# Fitting a nanobody to a nucleotidyl transferase domain

How can one binding surface satisfy oily side chains, charged groups and exposed backbone at once? This site on a polymerase nucleotidyl transferase domain-containing protein from Alphaproteobacteria presents all three, spread over helices, strands and loops. Covering its nonpolar parts risks burying polar neighbours without a partner.

Target sequence: MTSRLAPVLDELRRAAPDLQRRGIVHAGVFGSVARGDERPDSDIDIVIEYDVERIGDILDLVTVADAIGGMVRRRLPGSRVDVADACMLRPPVRAAVQRDAVYAF

Starting nanobody: EVQLVESGGGLVQPGGSLRLSCVGSGRLSDMIMVGWYRQAPGQEPEFLARIVDSGSTRYADSVKGRFTISRDLAKSTVYLQMDYLKPEDTAVYYCNALARGERNIAWGQGTQVTVSS

Co-folded model of the target and the binder:
């Protein structure tokens, strides 16, 4: 089965200028898709890092996360997408991201 | 689960002042961002101000210069000082917060502010 990593990274890279204008400074894939050991029903785990100083409204952050999930699902229909904020991660998840993440930007 | 409670609303004459309080059940250091919104009947909520964990603030243009957001970390409280109030400031005022490790925004129940002669 072809890995889903490259298509997801391509979508994130294509969207990078818009995401960066909206306060996202880094975006990547982690978890089984990033490691290359995903199953067909594995979630696509996306990590984002944002500069809270550039976020003007708490609702904008939620909207951006939803938009990322939507564009990935449009590129890979039927996928479950989880978007995690690196600044909000608890230590075990943070360690997994640091170990596995493959960044689009 | 973070719970938020607003207080300090009431009736005030045009040109008057009020200070709203937003008390959280958790520590403010665990809140990435705390904001104030208002909603008049039949309208969408309007962003007013927010403060982030570093203490940095931002304001909507409509209230800049009249409203001030601040916090007291020891009391787990965020304030909205509202000066030079106008009848168009009449609304229910809400605070909200996004806590570290949470995906859902916590909202308070709101406090009514009425500016009228």
């Amino acid at each position: 089965m072809t890995s889903r990593l490259a298509p997801v990274l391509d979508e994130l890279r294509r969207a990078a200028p818009d995401l960066q204008r909206r306060g996202i400074v880094h975006a990547g894939v982690f978890g089984s898709v990033a490691r290359g050991d995903e199953r067909p029903d594995s979630d696509i785990d996306i990590v984002i890092e944002y500069d809270v100083e550039r976020i003007g409204d708490i609702l904008d952050l939620v909207t951006v996360a939803d938009a990322i999930g939507g564009m990935v699902r449009r590129r890979l229909p039927g996928s479950r997408v989880d978007v995690a904020d690196a600044c909000m991660l608890r230590p075990p998840v943070r360690a997994a991201v640091q170990r596995d993440a493959v960044y689009a930007f | 689960e973070v719970q938020l409670v607003e207080s300090g609303g009431g009736l005030v004459q045009p040109g008057g002042s009020l200070r709203l309080s937003c008390v959280g059940s958790g520590r403010l250091s665990d809140m990435i961002m705390v904001g104030w919104y208002r909603q008049a009947p039949g309208q969408e909520p309007e962003f007013l101000a927010r403060i982030v964990d570093s203490g940095s603030t931002r304001y909507a243009d409509s209230v800049k210069g009249r409203f001030t957001i601040s916090r007291d970390l020891a009391k787990s409280t965020v304030y909205l000082q509202m000066d030079y109030l106008k009848p168009e400031d009449t609304a229910v005022y809400y605070c909200n917060a996004l806590a570290r490790g949470e995906r859902n925004i916590a909202w308070g129940q709101g406090t009514q502010v009425t500016v009228s002669s």

All structures and outcomes here come from computer prediction, with no laboratory measurement of binding. Residues are numbered sequentially along each chain, without an antibody numbering scheme. Each step alters the baseline, the best design so far.

## CDR2 and the CDR3 loop

What happens when the nanobody's Arg50 goes to Glu and Gly101 to Gln? The pair is predicted to be damaging. Arg50, in CDR2, hydrogen-bonds to the backbone of target Val52, Glu53 and Ile55, while Gly101, in CDR3, only grazes target Met88 and Arg90. The variant cannot be placed reliably, so its contacts are unknown. Glutamate cannot donate hydrogen bonds to backbone carbonyls as arginine does, which may explain the loss.

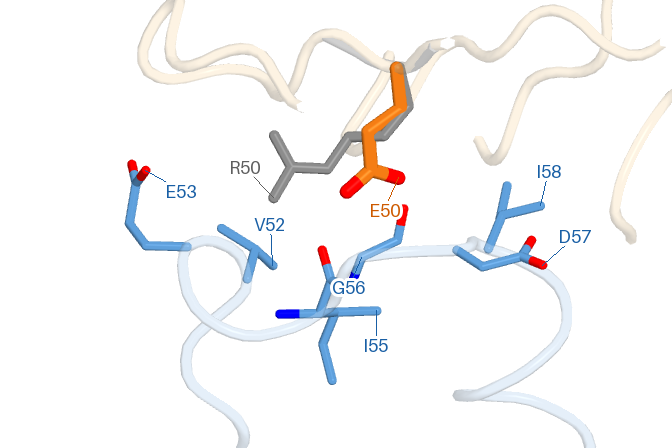
Arg50 to Glu, overlaid on the earlier pose near target Val52, Glu53 and Ile55, with the old side chain gray, the new one orange and the target blue. Each close-up shows one of several predicted models, with close polar atoms joined by dashes; a bond that most other predictions lack is treated as absent in the text.

How does the nanobody fare with Asp53 to Ile and Ile105 to Ser? The prediction is that this step is damaging, and the binding position becomes uncertain. Asp53 in CDR2 hardly reaches target Val52, but Ile105 in CDR3 rests against target Ile58 and Val62. A small, polar serine would probably cover that oily helix poorly, though either change could be responsible.

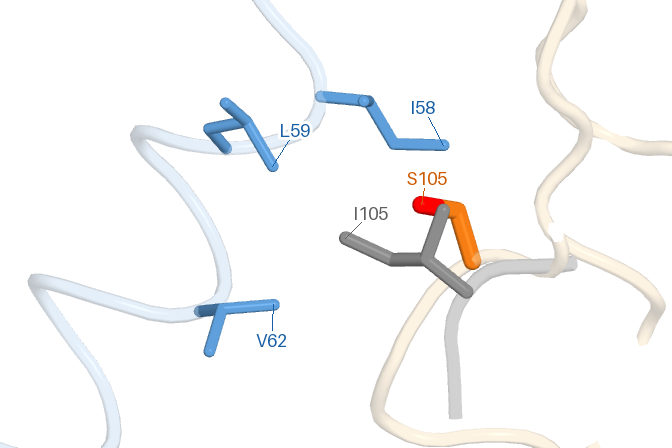
Ile105 to Ser, overlaid on the earlier pose beside target Ile58, Leu59 and Val62.

What about two aromatic rings, Arg50 to Tyr and Gly101 to Phe? These are predicted to be damaging too, leaving no dependable model of the complex. Tyrosine's hydroxyl is unlikely to replace the spread of backbone hydrogen bonds that arginine makes. Any effect of Phe101 near target Met88 and Arg90 cannot be separated from that.

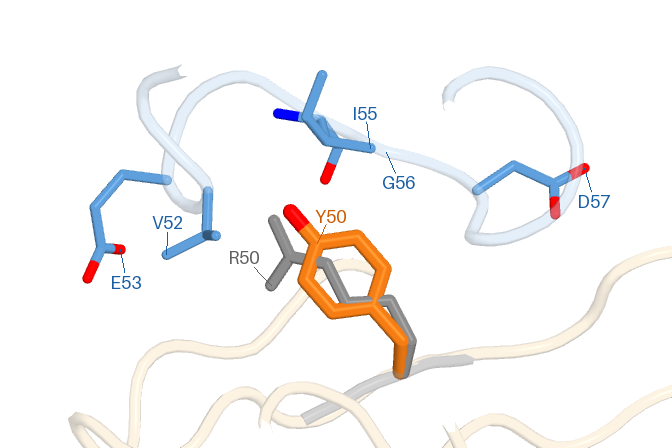
Arg50 to Tyr, overlaid on the earlier pose near target Val52, Glu53 and Ile55.

## Around the target's Ile58 and Glu53

What follows from Val34 to Thr in CDR1 and Leu98 to Lys in CDR3? Together they are predicted to be advantageous, and both enter the baseline. Position 34 has no lasting target contact in either form. Lys98 keeps leucine's contacts with target Ile58 and Met88 and adds Leu61, plausibly because its long hydrocarbon stem can serve as a nonpolar surface while its charged tip lies toward target Asp85. Elsewhere, nanobody Asn96 meets target Ile58, and Arg50 loses its bond to target Val52. Neither change is tested alone.

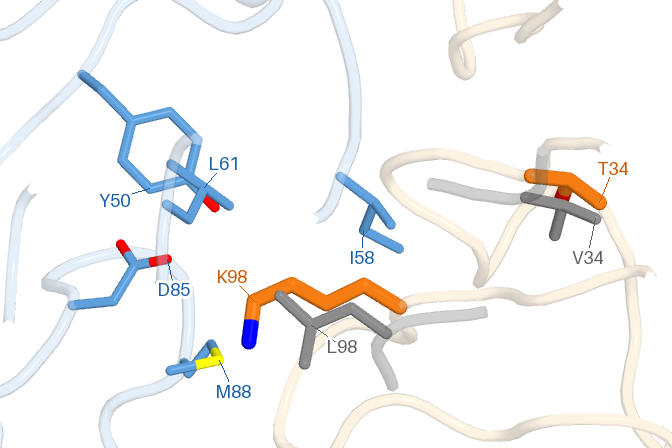
Leu98 to Lys and Val34 to Thr, with target Tyr50, Ile58, Leu61, Asp85 and Met88.

How does CDR2 respond to Ser56 to Leu and Arg58 to Pro? This combination is predicted to be severely damaging, and no trustworthy placement emerges. In the baseline, Ser56 hydrogen-bonds to target Glu53 and Arg58 lies against target Gly56. Leucine cannot make the serine's bond, and proline may distort the nanobody's strand.

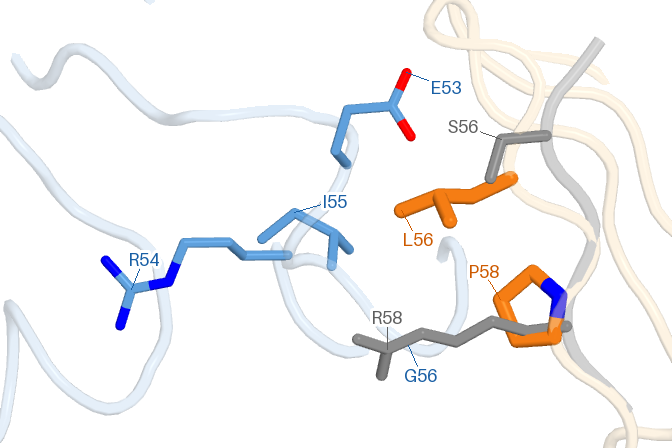
Arg58 to Pro and Ser56 to Leu, overlaid on the earlier pose beside target Glu53, Arg54, Ile55 and Gly56.

What is the effect of Met33 to Tyr with Arg50 to Gln? It is predicted to be heavily damaging, with the docking left unresolved. Met33 in CDR1 nestles against target Ile55, Asp57 and Ile58, where a rigid ring may fit less easily. Glutamine can donate hydrogen bonds, but it is shorter than arginine and uncharged, so it may not hold the backbone of target Glu53 and Ile55.

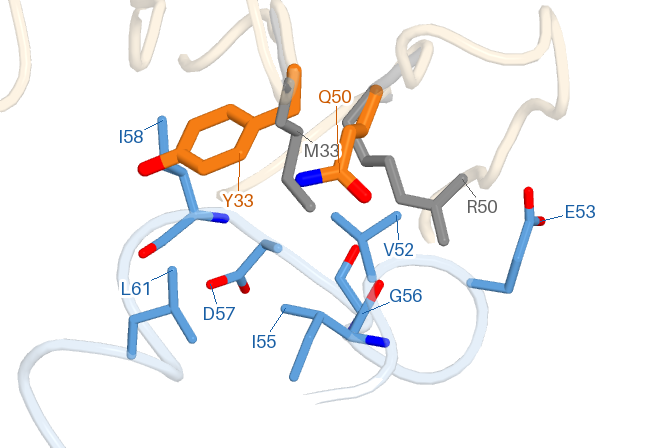
Met33 to Tyr and Arg50 to Gln, overlaid on the earlier pose among target Glu53, Ile55, Asp57 and Ile58.

And Ser54 to Trp in CDR2, with Glu102 to Phe in CDR3? The step is predicted to be damaging, and the variant's position is unclear. Ser54 offers a compact hydroxyl to target Glu53, a bond that bulky tryptophan probably cannot reproduce. Glu102 only skims target Met88 and Arg90, so its contacts say little about its part in the result.

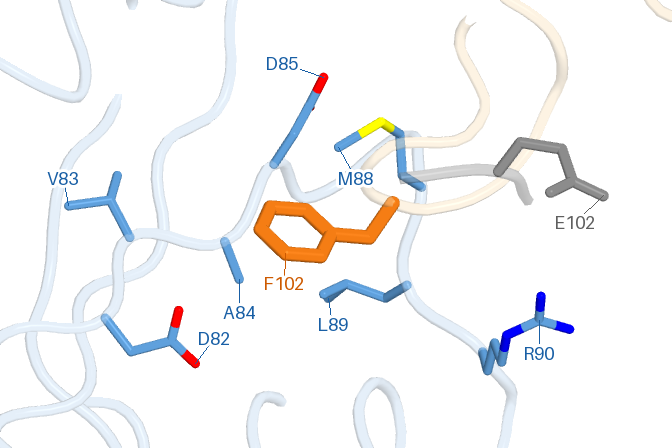
Glu102 to Phe, overlaid on the earlier pose near target Asp85, Met88, Leu89 and Arg90.

What do two smaller side chains do, Ile32 to Ala and Ile105 to Ser? They are predicted to be very damaging, with no settled arrangement on the target. Ile32 in CDR1 touches target Val52, and Ile105 touches target Ile58, so both changes remove nonpolar surface from the interface. Ser105 has now appeared in two unfavorable pairs, which casts suspicion on it without isolating it.

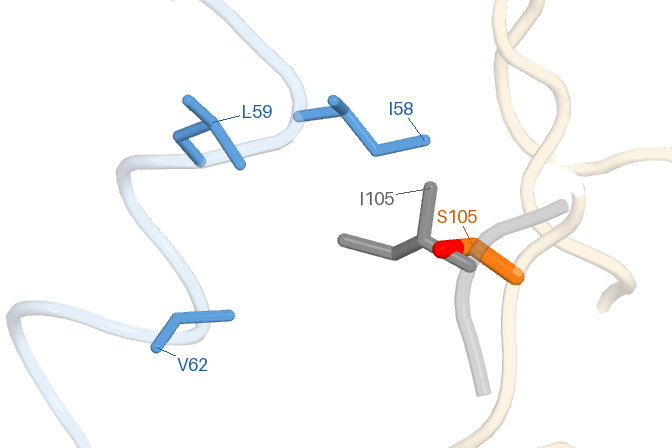
Ile105 to Ser, overlaid on the earlier pose next to target Ile58, Leu59 and Val62.

Where do Met33 to Phe and Gly101 to Glu lead? The predicted effect is damaging, and the modelled complex is doubtful. Like tyrosine, phenylalanine may be too stiff for methionine's place against target Ile55, Asp57 and Ile58. Gly101 now makes a backbone hydrogen bond to target Arg90, and replacing glycine could alter the loop shape that allows it.

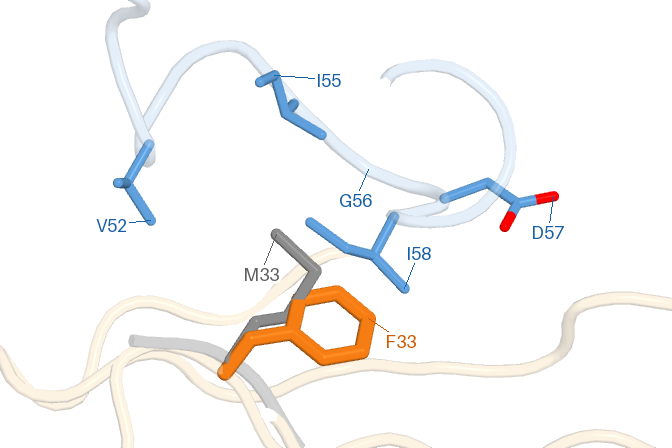
Met33 to Phe, with target Val52, Ile55, Asp57 and Ile58.

## The stem and tip of CDR3

What comes of Ala97 to Thr and Ile105 to Leu? This pair is predicted to be advantageous and is carried forward. Ala97 brushes target Ile58, whereas Thr97 has no persistent contact. Leu105 reaches both Ile58 and Val62 of the target, where isoleucine in the baseline reaches only Ile58, so its different branching may suit the helix.

The rest of the interface shifts as well. Framework Tyr37 gains a hydrogen bond to the backbone of target Ile58, and Arg50 regains its bond to target Val52 and leans on Gly56, while nanobody Asn96 loses its close contact with target Ile58. The credit belongs to the two changes jointly.

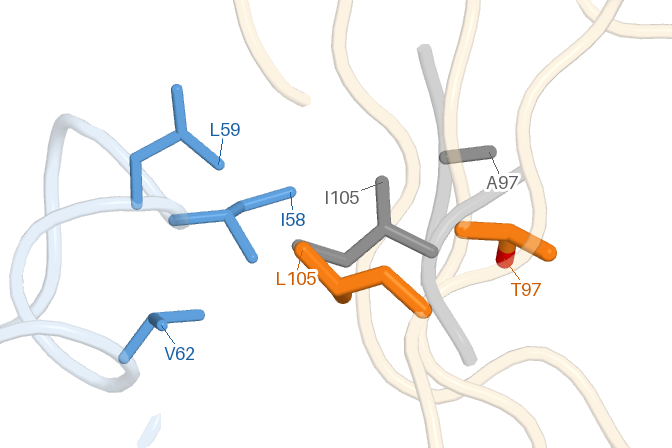
Ile105 to Leu and Ala97 to Thr, with target Ile58, Leu59 and Val62.

What do two acids bring, Ser56 to Asp and Gly101 to Asp? On balance they are predicted to be damaging. Asp56 replaces a hydrogen bond to target Glu53 with a nearby like charge. Asp101 forms a salt bridge with target Arg94 in place of glycine's backbone bond to target Met88. Nanobody Met33 gains target Tyr50 and Leu61, but Lys98 loses both Leu61 and its salt bridge to target Asp85. The repulsion and lost contacts appear to outweigh the new ion pair.

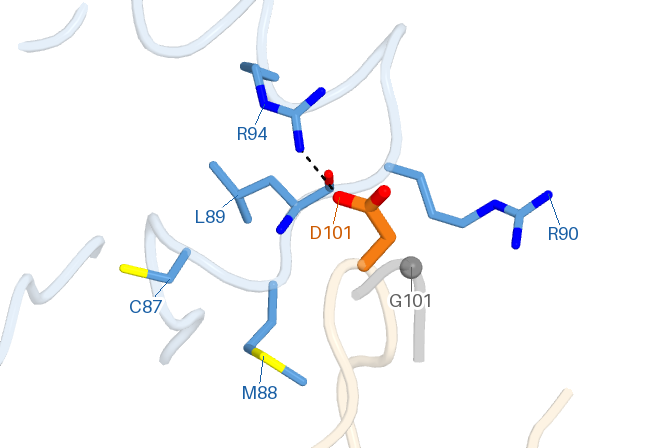
Gly101 to Asp, with target Met88, Arg90 and Arg94.

How about Arg58 to Lys together with Gly101 to Tyr? The combination is predicted to be advantageous and becomes the baseline. Lys58 gives up arginine's hydrogen bond to the backbone of target Glu53, stays against Arg54 and adds Ile55. At position 101, the backbone bond moves from target Met88 to Cys87, and tyrosine lies along Leu89, Arg90 and Pro91. A flat ring suits proline and the stem of arginine, offering cover that glycine cannot. Nanobody Arg103 also gains target Met88, while Lys98 loses Leu61 and Met88.

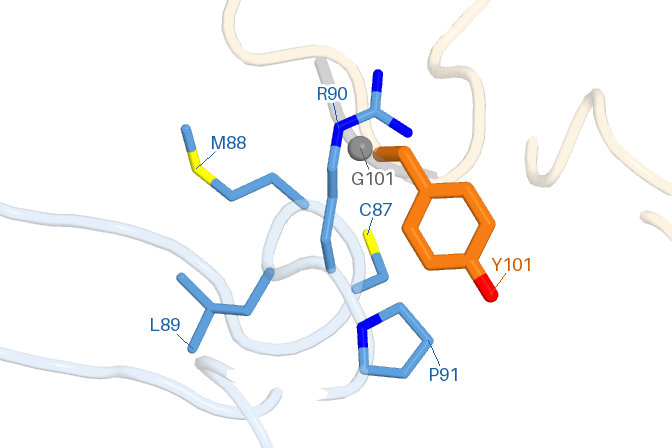
Gly101 to Tyr, with target Cys87, Leu89, Arg90 and Pro91.

## The central strands and CDR2

What results from Gly35 to Ile in CDR1 and Asn96 to Phe in CDR3? These changes are predicted to be strongly damaging, and the nanobody finds no convincing position. Gly35 lightly touches target Ile58, and Asn96 lightly touches target Ile58 and Leu59. Such faint contact need not mean spare room, and the larger side chains probably crowd the helix.

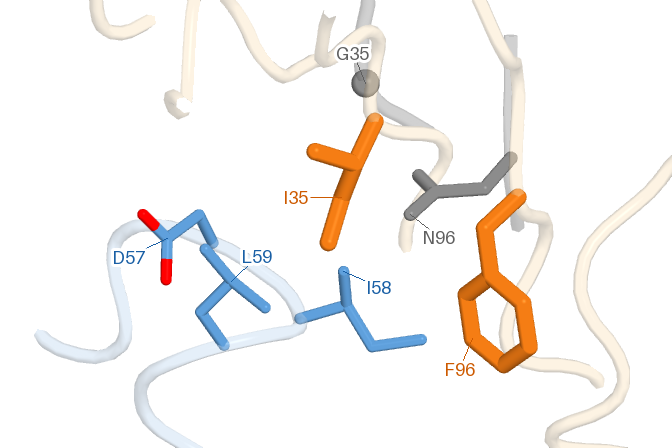
Gly35 to Ile and Asn96 to Phe, with target Asp57, Ile58 and Leu59.

What happens with Ser54 to Thr and Lys58 to Arg? Both together are predicted to be tolerated, with essentially no difference, so the baseline stays. Thr54 keeps the hydrogen bond to target Glu53. Arg58 trades lysine's contacts with target Arg54 and Ile55 for Gly56 and a bond to the backbone of Glu53. This suggests that Tyr101 supplied more of the earlier gain than Lys58, although Thr54 clouds the comparison.

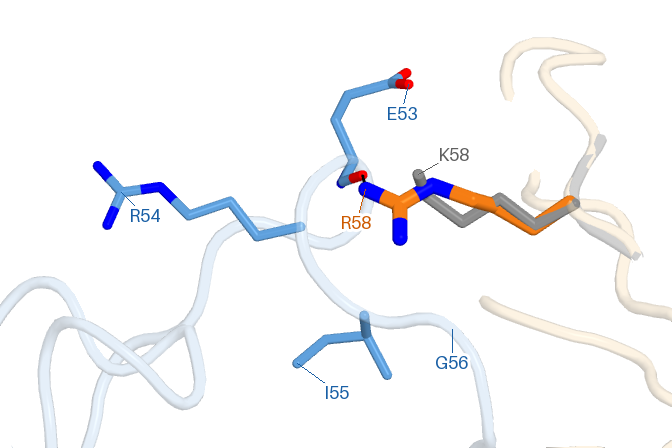
Lys58 to Arg, with target Glu53, Arg54, Ile55 and Gly56.

How does this baseline take Arg50 to Tyr with Arg100 to Lys? The outcome is predicted to be seriously damaging, with no reliable placement. Arg100 in CDR3 scarcely meets target Cys87, and lysine keeps its charge. Arg50 bonds to the backbone of target Val52, Glu53 and Ile55 and rests on Gly56 and Ile58, making its replacement the likelier cause.

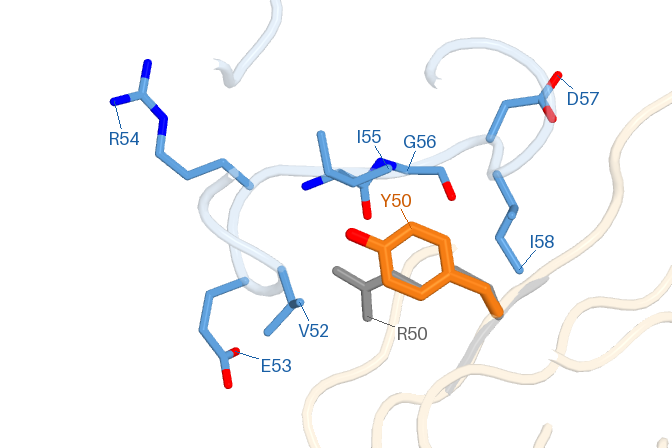
Arg50 to Tyr, overlaid on the earlier pose among target Val52, Glu53, Ile55, Gly56 and Ile58.

What of Arg50 to Leu and Tyr101 to Gln? This pair is predicted to be deeply damaging, and its contacts cannot be read with confidence. Leucine's side chain has no hydrogen bond donor for the target backbone, and glutamine lacks the ring that covers target Leu89, Arg90 and Pro91. Both losses may contribute.

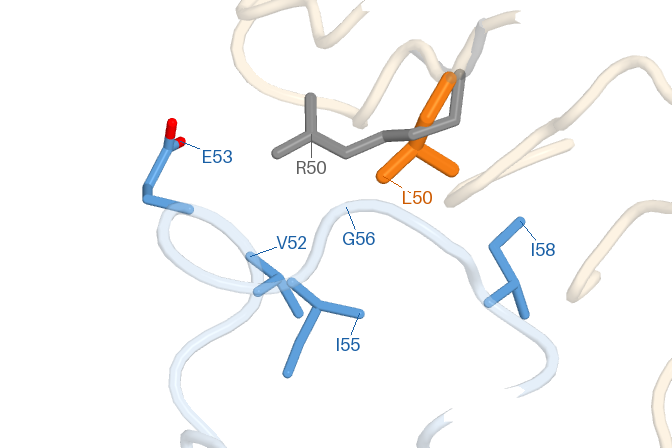
Arg50 to Leu, overlaid on the earlier pose near target Val52, Glu53, Ile55 and Ile58.

## The whole interface

The best design carries Val34 to Thr, Arg58 to Lys, Ala97 to Thr, Leu98 to Lys, Gly101 to Tyr and Ile105 to Leu. Its predicted interface is confidently modelled and far better than the starting one.

Final nanobody: EVQLVESGGGLVQPGGSLRLSCVGSGRLSDMIMTGWYRQAPGQEPEFLARIVDSGSTKYADSVKGRFTISRDLAKSTVYLQMDYLKPEDTAVYYCNTKARYERNLAWGQGTQVTVSS

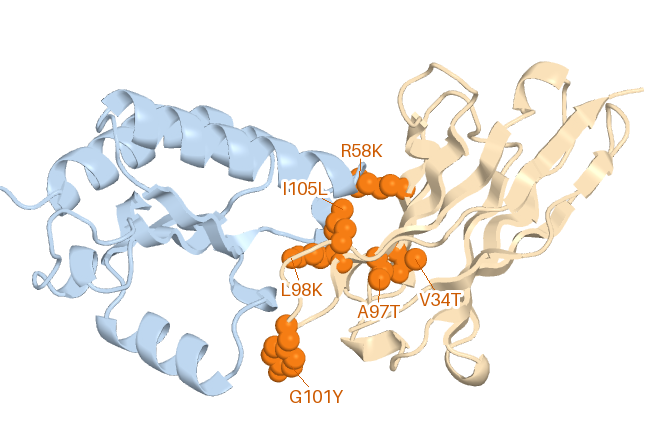
The final complex, with the target pale blue, the nanobody pale orange and the side chains that differ from the start as orange spheres.

Along the target's stretch from Val52 to Gly56, the predictions favor arginine at nanobody position 50 to bond the backbone, small hydroxyl side chains at 54 and 56 for Glu53, and lysine or arginine at 58. Against the helix bearing Ile58, Leu59 and Val62, they favor flexible Met33 and nonpolar Leu105, supported by framework Tyr37 and Trp107, with Tyr37 and Phe47 also meeting target Asp57. On the other side, Lys98 and Arg103 pair with target Asp85 and Asp82, Ile32 touches target Cys87, and Tyr101 covers target Leu89 to Pro91.

Because changes come in pairs, the warnings are inferences. The predictions favor designs that avoid replacing Arg50, putting an acid beside target Glu53 or proline at nanobody position 58, shrinking positions 32 and 105, or adding bulk at 33, 35, 54 and 96.